# Reading the interface between a minibinder and EthD

Our target is EthD, the ethyl tert-butyl ether degradation protein from Pseudomonadota.

Here is the target sequence: MSISLQVLYPISDDSKFDFTYYTESHFPIVGKHWGSFIESITASKGIAGGPDTPPAYHAIASLTFKDMDTLEAAIAVAEPVLADIANFTNVAPEMLIGEVLA

And here is our starting minibinder: SDEPSPNETDEQRQRRLKRILMKQYLVQAFKKMKRRIKKVRKEMKAKGDKALFEKKKAKLINRVRNVGRKNGLSDLFDYLMAKSKDDDGYD

Co-folded model of the target and the binder:
């Protein structure tokens, strides 16, 4: 059963997010350190929350892992990935671990 | 707790793994905060503006404190602050 990790970067009054660094520098770092663990990955830029509603998040990344053992192995080597977050945002990410339903 | 219990459910494991991941993030955020405070100190000493240094330092510390609080990791944040307290002054 695949396991999901969502990493959400909420927008606030003082928040900043460097999408160029995110895609051009952070994604390669994720690939280098987590690439063998990741089953799939999608990252989305927030553009709207609803009719006339700005987005609540700068970005949302959704990763899947084949099982919890694989996720745990990725977490054991997460330091360089987590340390790089400060290079593209001043936002503390919100994280959700779950089970893939579809 | 960071160590699994013998009868750990899948939900307990997911919560434990999330806690471990957020602890790792908090440590990295704290290290970056310390480096940024040192940079801000150098800049503000060059301007002779201690009051602005203290304001910027408090803002940087509060951001990381809030990460700890939101994730049930206030004890870890307090530990990290106590361990490094003598590094933060204007002098």
């Amino acid at each position: 059963m695949s396991i999901s990790l969502q990493v959400l970067y909420p927008i606030s009054d003082d928040s900043k997010f460097d999408f160029t660094y995110y895609t051009e520098s952070h994604f390669p770092i994720v690939g280098k350190h987590w690439g063998s663990f990741i089953e799939s990955i999608t990252a989305s830029k927030g553009i709207a929350g609803g009719p006339d509603t700005p987005p609540a998040y700068h970005a949302i990344a959704s990763l899947t892992f084949k099982d919890m053992d694989t996720l745990e192995a990725a977490i054991a080597v997460a330091e360089p990935v987590l340390a790089d977050i400060a290079n593209f945002t001043n936002v503390a990410p919100e994280m959700l671990i779950g089970e893939v339903l579809a | 707790s960071d160590e699994p219990s013998p009868n750990e459910t899948d939900e307990q494991r997911q919560r434990r793994l999330k806690r471990i991941l957020m602890k790792q993030y908090l440590v990295q955020a704290f290290k970056k905060m310390k480096r940024r405070i040192k940079k801000v100190r150098k800049e503000m000493k060059a301007k002779g503006d201690k009051a602005l240094f203290e304001k910027k330092k408090a803002k940087l510390i509060n951001r990381v404190r809030n990460v700890g609080r939101k994730n049930g990791l206030s004890d870890l944040f307090d530990y990290l602050m106590a361990k490094s307290k003598d590094d933060d002054g204007y002098d």

None of these binders has been made or tested; all structures and binding effects are computed predictions.

## Along the binder's first helix

We begin with Q24K, and this candidate is predicted to bind more strongly than the starting design, our first template. The glutamine hydrogen-bonds to the backbone of target I75. Lysine keeps that bond, adds one to the backbone of A76, and lies against target E79 in a salt bridge. Binder Y25 also picks up target L82. A long, positive side chain seems to suit this combination of backbone oxygens and an acid. We carry Q24K forward in the template.

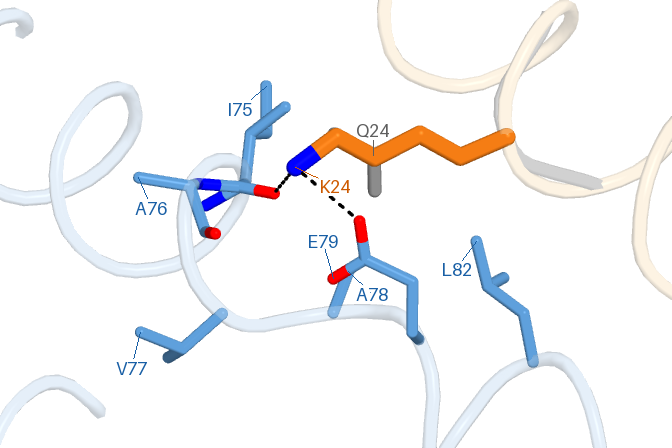
Q24K beside target I75, A76 and E79, with the old side chain gray, the new one orange and target residues blue. Dashes in these pictures mark polar contacts in a single prediction; a bond that most other predictions lack is treated as absent in the text.

Relative to that template, R13Y is expected to bind far worse. Arginine rests on target M68 and forms salt bridges with D69 and E72. Tyrosine still reaches all three, but offers the acids neutral hydrogen bonds, and binder R16 loses its own bridge to E72. I infer that this acidic patch wants a countercharge.

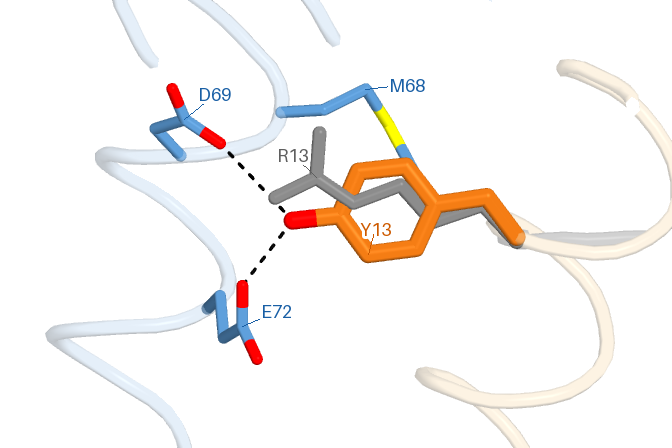
R13Y with target M68, D69 and E72.

Together, R16N and K24L are predicted to strongly disfavor complex formation. They remove the charges that pair with target E72 and E79, and leucine's side chain cannot make lysine's hydrogen bonds. This candidate cannot be placed reliably on the target, so we have no new contacts to read, and we cannot divide the blame.

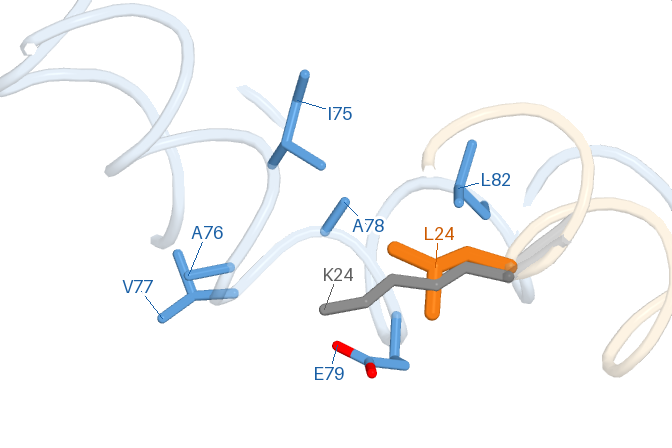
K24L laid onto the template's pose, near target I75, A76 and E79.

D10F appears, in the model, to have no real effect on binding. It replaces an aspartate close to the like charge of target E99 with a ring touching target M1, I3, M68 and E99. That sounds attractive, and the contacts don't explain the lack of benefit. We keep the aspartate.

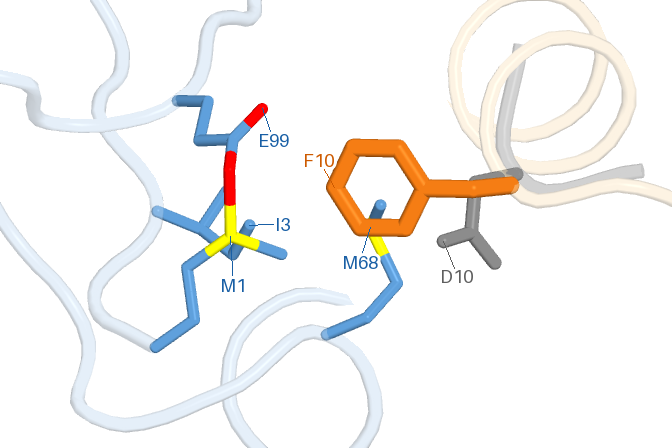
D10F among target M1, I3, M68 and E99.

Should the binder carry Q28W, its predicted affinity falls sharply. Glutamine lies against target L82 and A83, whereas tryptophan meets E79 and A83. Perhaps so large a ring fits poorly beside the acid that binder K24 uses, though the contacts alone hardly account for a drop this big.

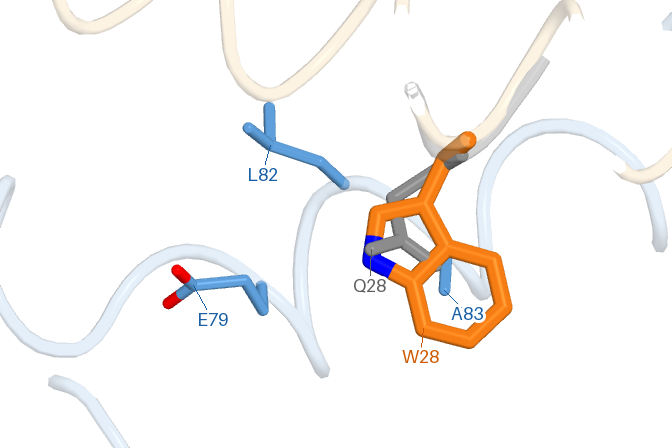
Q28W with target E79, L82 and A83.

Next we assess K18R, which is computed to bind about as strongly as the template. Both side chains lean on target I97, and both residues hydrogen-bond to the backbone of M95. This target strand apparently accepts either donor, and the template stays as it is.

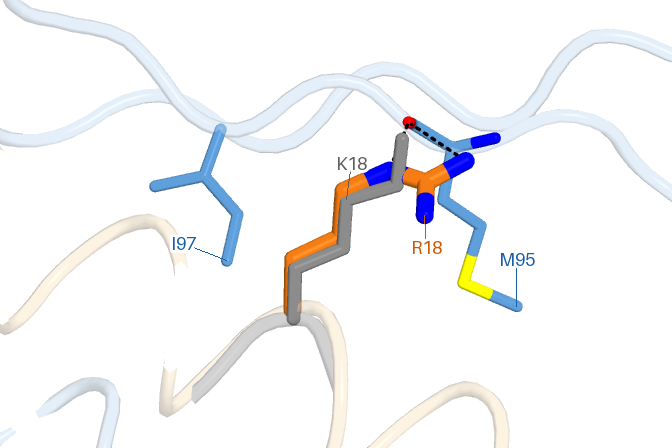
K18R beside target M95 and I97.

Compared with the template, Y25F is predicted to bind about the same. Without its hydroxyl, the ring loses target L82 but still sits against I85, A92 and P93. That suggests the ring does most of the work on this nonpolar patch. We retain tyrosine.

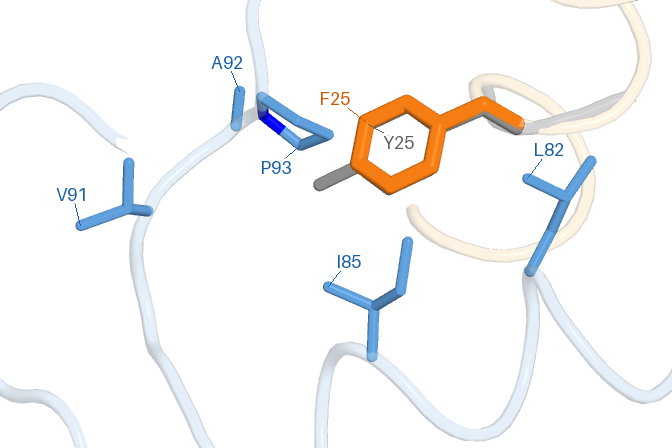
Y25F with target L82, I85, A92 and P93.

K24I, by our prediction, disfavors complex formation. Isoleucine touches target E79 and L82, but gives up the salt bridge and the backbone hydrogen bonds. The neighbors adjust: binder L17 reaches target I75, and binder Q28 trades target L82 for contact and a hydrogen bond with E79. Those gains seem unable to replace lysine's charged tip.

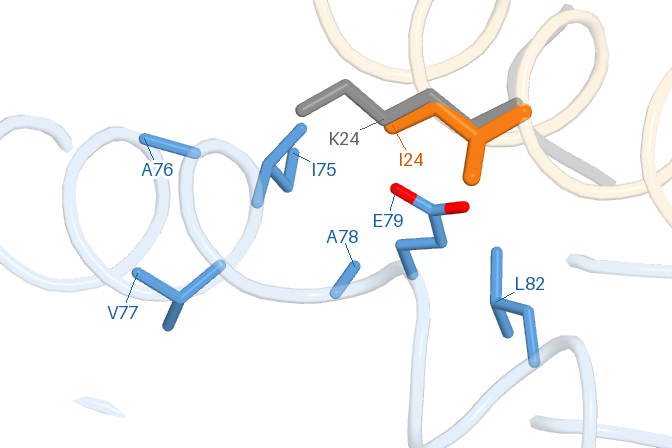
K24I beside target I75, A76, E79 and L82.

K32L appears to leave modelled binding about where it is. Lysine rests on target A86, which leucine only grazes, and binder Q28 slips off target L82. These contacts probably contribute little, and we leave the mutation behind.

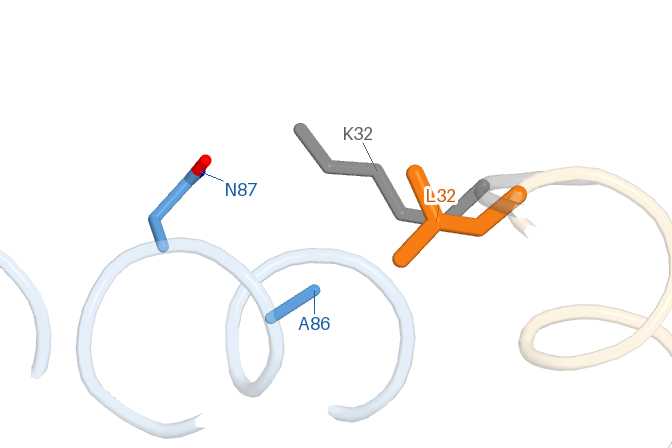
K32L near target A86 and N87.

## The middle of the interface and its rim

If the binder takes both L21K and Q28H, its affinity is expected to fall steeply. In the template, binder L21 nestles among target L5, I75, L82 and M95, while binder Q28 touches L82 and A83. The candidate has no trustworthy bound arrangement. Burying a charge among those greasy residues is a plausible cause, but histidine may contribute too.

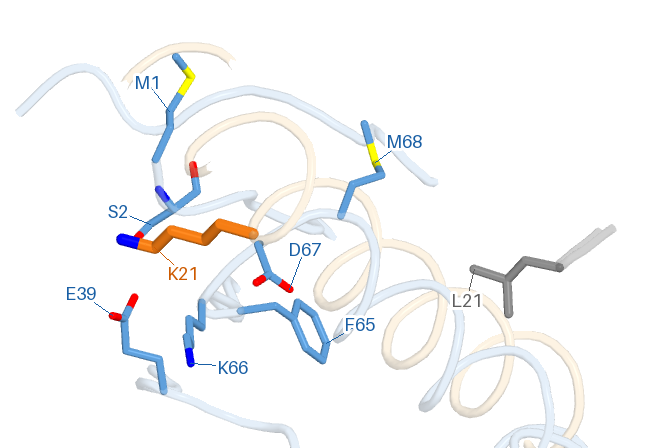
L21K laid onto the template's pose, with target M1, S2, E39, F65, K66, D67 and M68 drawn.

On the binder's second helix we assess A51K with R63K, and predicted binding roughly matches the template's. Position 51 makes no lasting target contact as either residue. At 63, arginine brushes target D14 and N90, while lysine hydrogen-bonds to the N90 backbone. Such a peripheral bond may merely replace one to water. Neither mutation is kept.

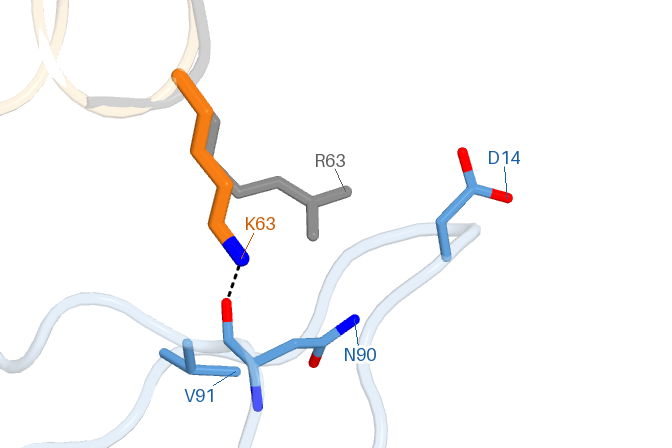
R63K near target D14, N90 and V91.

Relative to the template, Q14L with K18H is predicted to bind better. Back on the first helix, leucine keeps glutamine's contacts with target M68 and I97 and adds I3. Histidine, like lysine, touches target I97 and bonds to the M95 backbone. Elsewhere, binder Y25 gains target M95, binder R63 settles against target N90, and binder D10 no longer sits close to target E99, although binder R16 loses its salt bridge.

Filling a nonpolar patch with leucine is a tempting explanation, but the mutations arrive together, so the credit stays with the pair. Both join Q24K in the template.

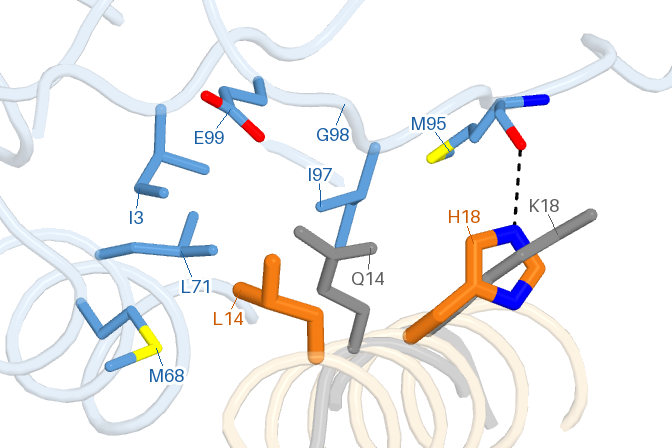
Q14L and K18H with target I3, M68, M95 and I97.

K24F with Y25I is computed to disfavor complex formation. Phenylalanine lies against target E79 and L82 without lysine's polar bonds. Isoleucine keeps target A92, P93 and M95, but loses tyrosine's reach to L82 and I85. Binder R13, R16 and L17 gain contacts, while binder L21, Q28 and K32 lose some. Losing either the charge at 24 or the ring at 25 could be responsible.

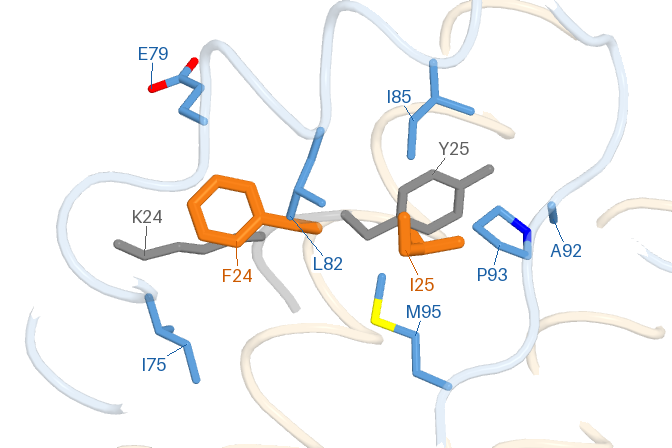
K24F and Y25I among target E79, L82, I85, A92, P93 and M95.

## The target's strands and the surrounding surface

H18N appears to make little difference to predicted binding. Asparagine preserves the bond to the target M95 backbone and the contact with I97, though binder Y25 loses M95. Lysine, arginine, histidine and asparagine all make that bond, which may explain this position's tolerance. Histidine stays.

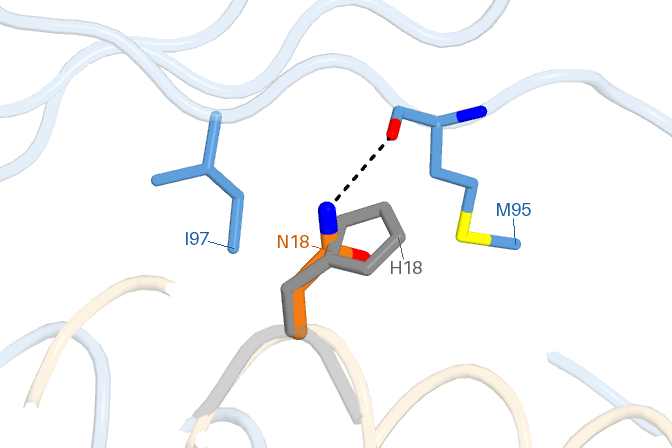
H18N beside target M95 and I97.

Should the binder carry L14D and R63T, its computed affinity drops a long way. Aspartate keeps only target M68, losing I3 and I97, and threonine gives up arginine's contact with target N90. Binder Y25 loses target L82 and M95, although binder R16 regains its bridge to target E72. I suspect the cost of putting an acid on a nonpolar patch, but this candidate doesn't isolate it.

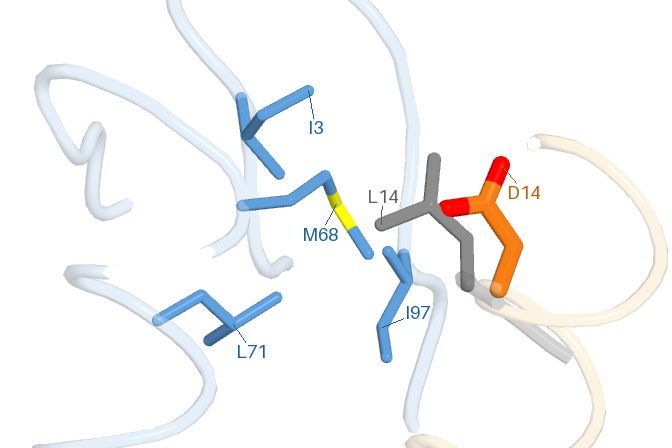
L14D with target I3, M68, L71 and I97.

When we assess L17W, it is expected to bind about as strongly as the template. Leucine touches target L71 and E72; tryptophan touches E72 and I75 and hydrogen-bonds to E72. Meanwhile, binder I20 loses target I75, and binder L21 loses target L5. Gains and losses plausibly cancel, and we keep leucine.

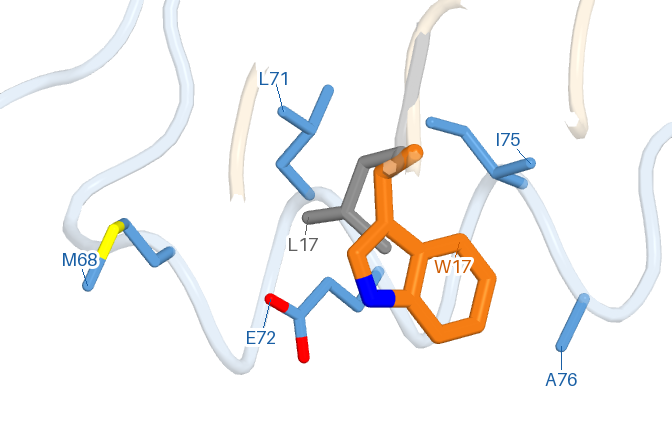
L17W beside target L71, E72 and I75.

Against the template, L52E is modelled to bind about the same. Neither residue at this second-helix position has a consistent target contact, which is presumably why the new charge matters so little. We don't adopt it.

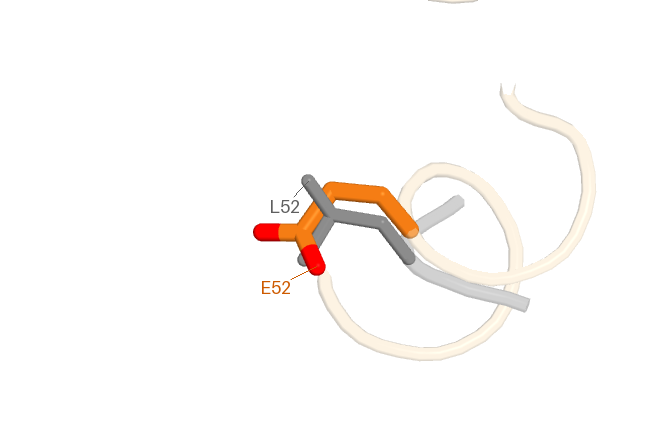
L52E, with no target residue close enough to draw.

M22V is predicted to leave complex formation essentially unaffected. Methionine and valine both rest against target M95, so a smaller nonpolar side chain seems sufficient. The template keeps its methionine.

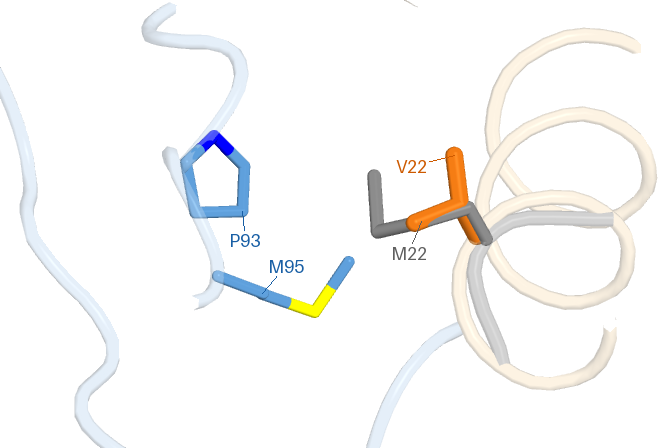
M22V near target P93 and M95.

## The whole interface

Our best design carries Q14L, K18H and Q24K. Its interface is modelled with confidence, and it is predicted to bind far better than the starting design.

Here is its sequence: SDEPSPNETDEQRLRRLHRILMKKYLVQAFKKMKRRIKKVRKEMKAKGDKALFEKKKAKLINRVRNVGRKNGLSDLFDYLMAKSKDDDGYD

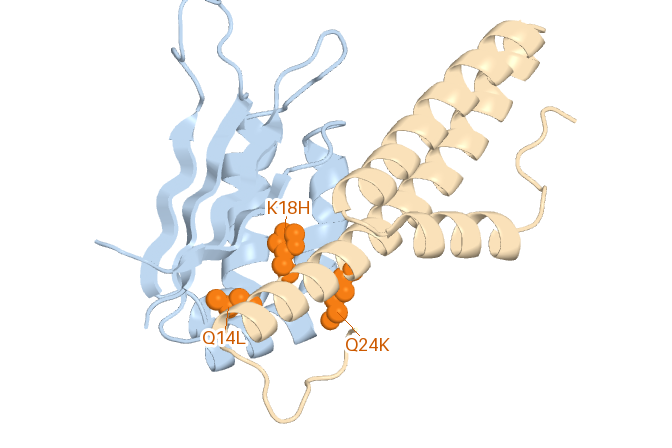
The whole final complex, with the target pale blue, the binder pale orange and the side chains that differ from the start as orange spheres.

So what does EthD want from a binder? The predictions favor one main helix offering nonpolar side chains, with positive charges opposite the target's acids. The clearest evidence is for binder R13, facing target D69 and E72, and binder K24, reaching target E79 and the nearby backbone. The favored design also sets L21 among target L5, I75, L82 and M95, and an aromatic ring at 25 against target I85, A92 and P93. It pairs leucine at 14, on target I3, M68 and I97, with a hydrogen-bonding residue at 18 for the M95 backbone.

Binder positions 10, 17, 22, 32, 51 and 52 tolerate the replacements we have seen, and extra contacts there bring no predicted gain. The predictions argue against trading the charge at 13 or 24 for an aromatic or greasy side chain, and against tryptophan at 28. More tentatively, because the evidence comes from paired mutations, they favor keeping charge away from binder positions 14 and 21.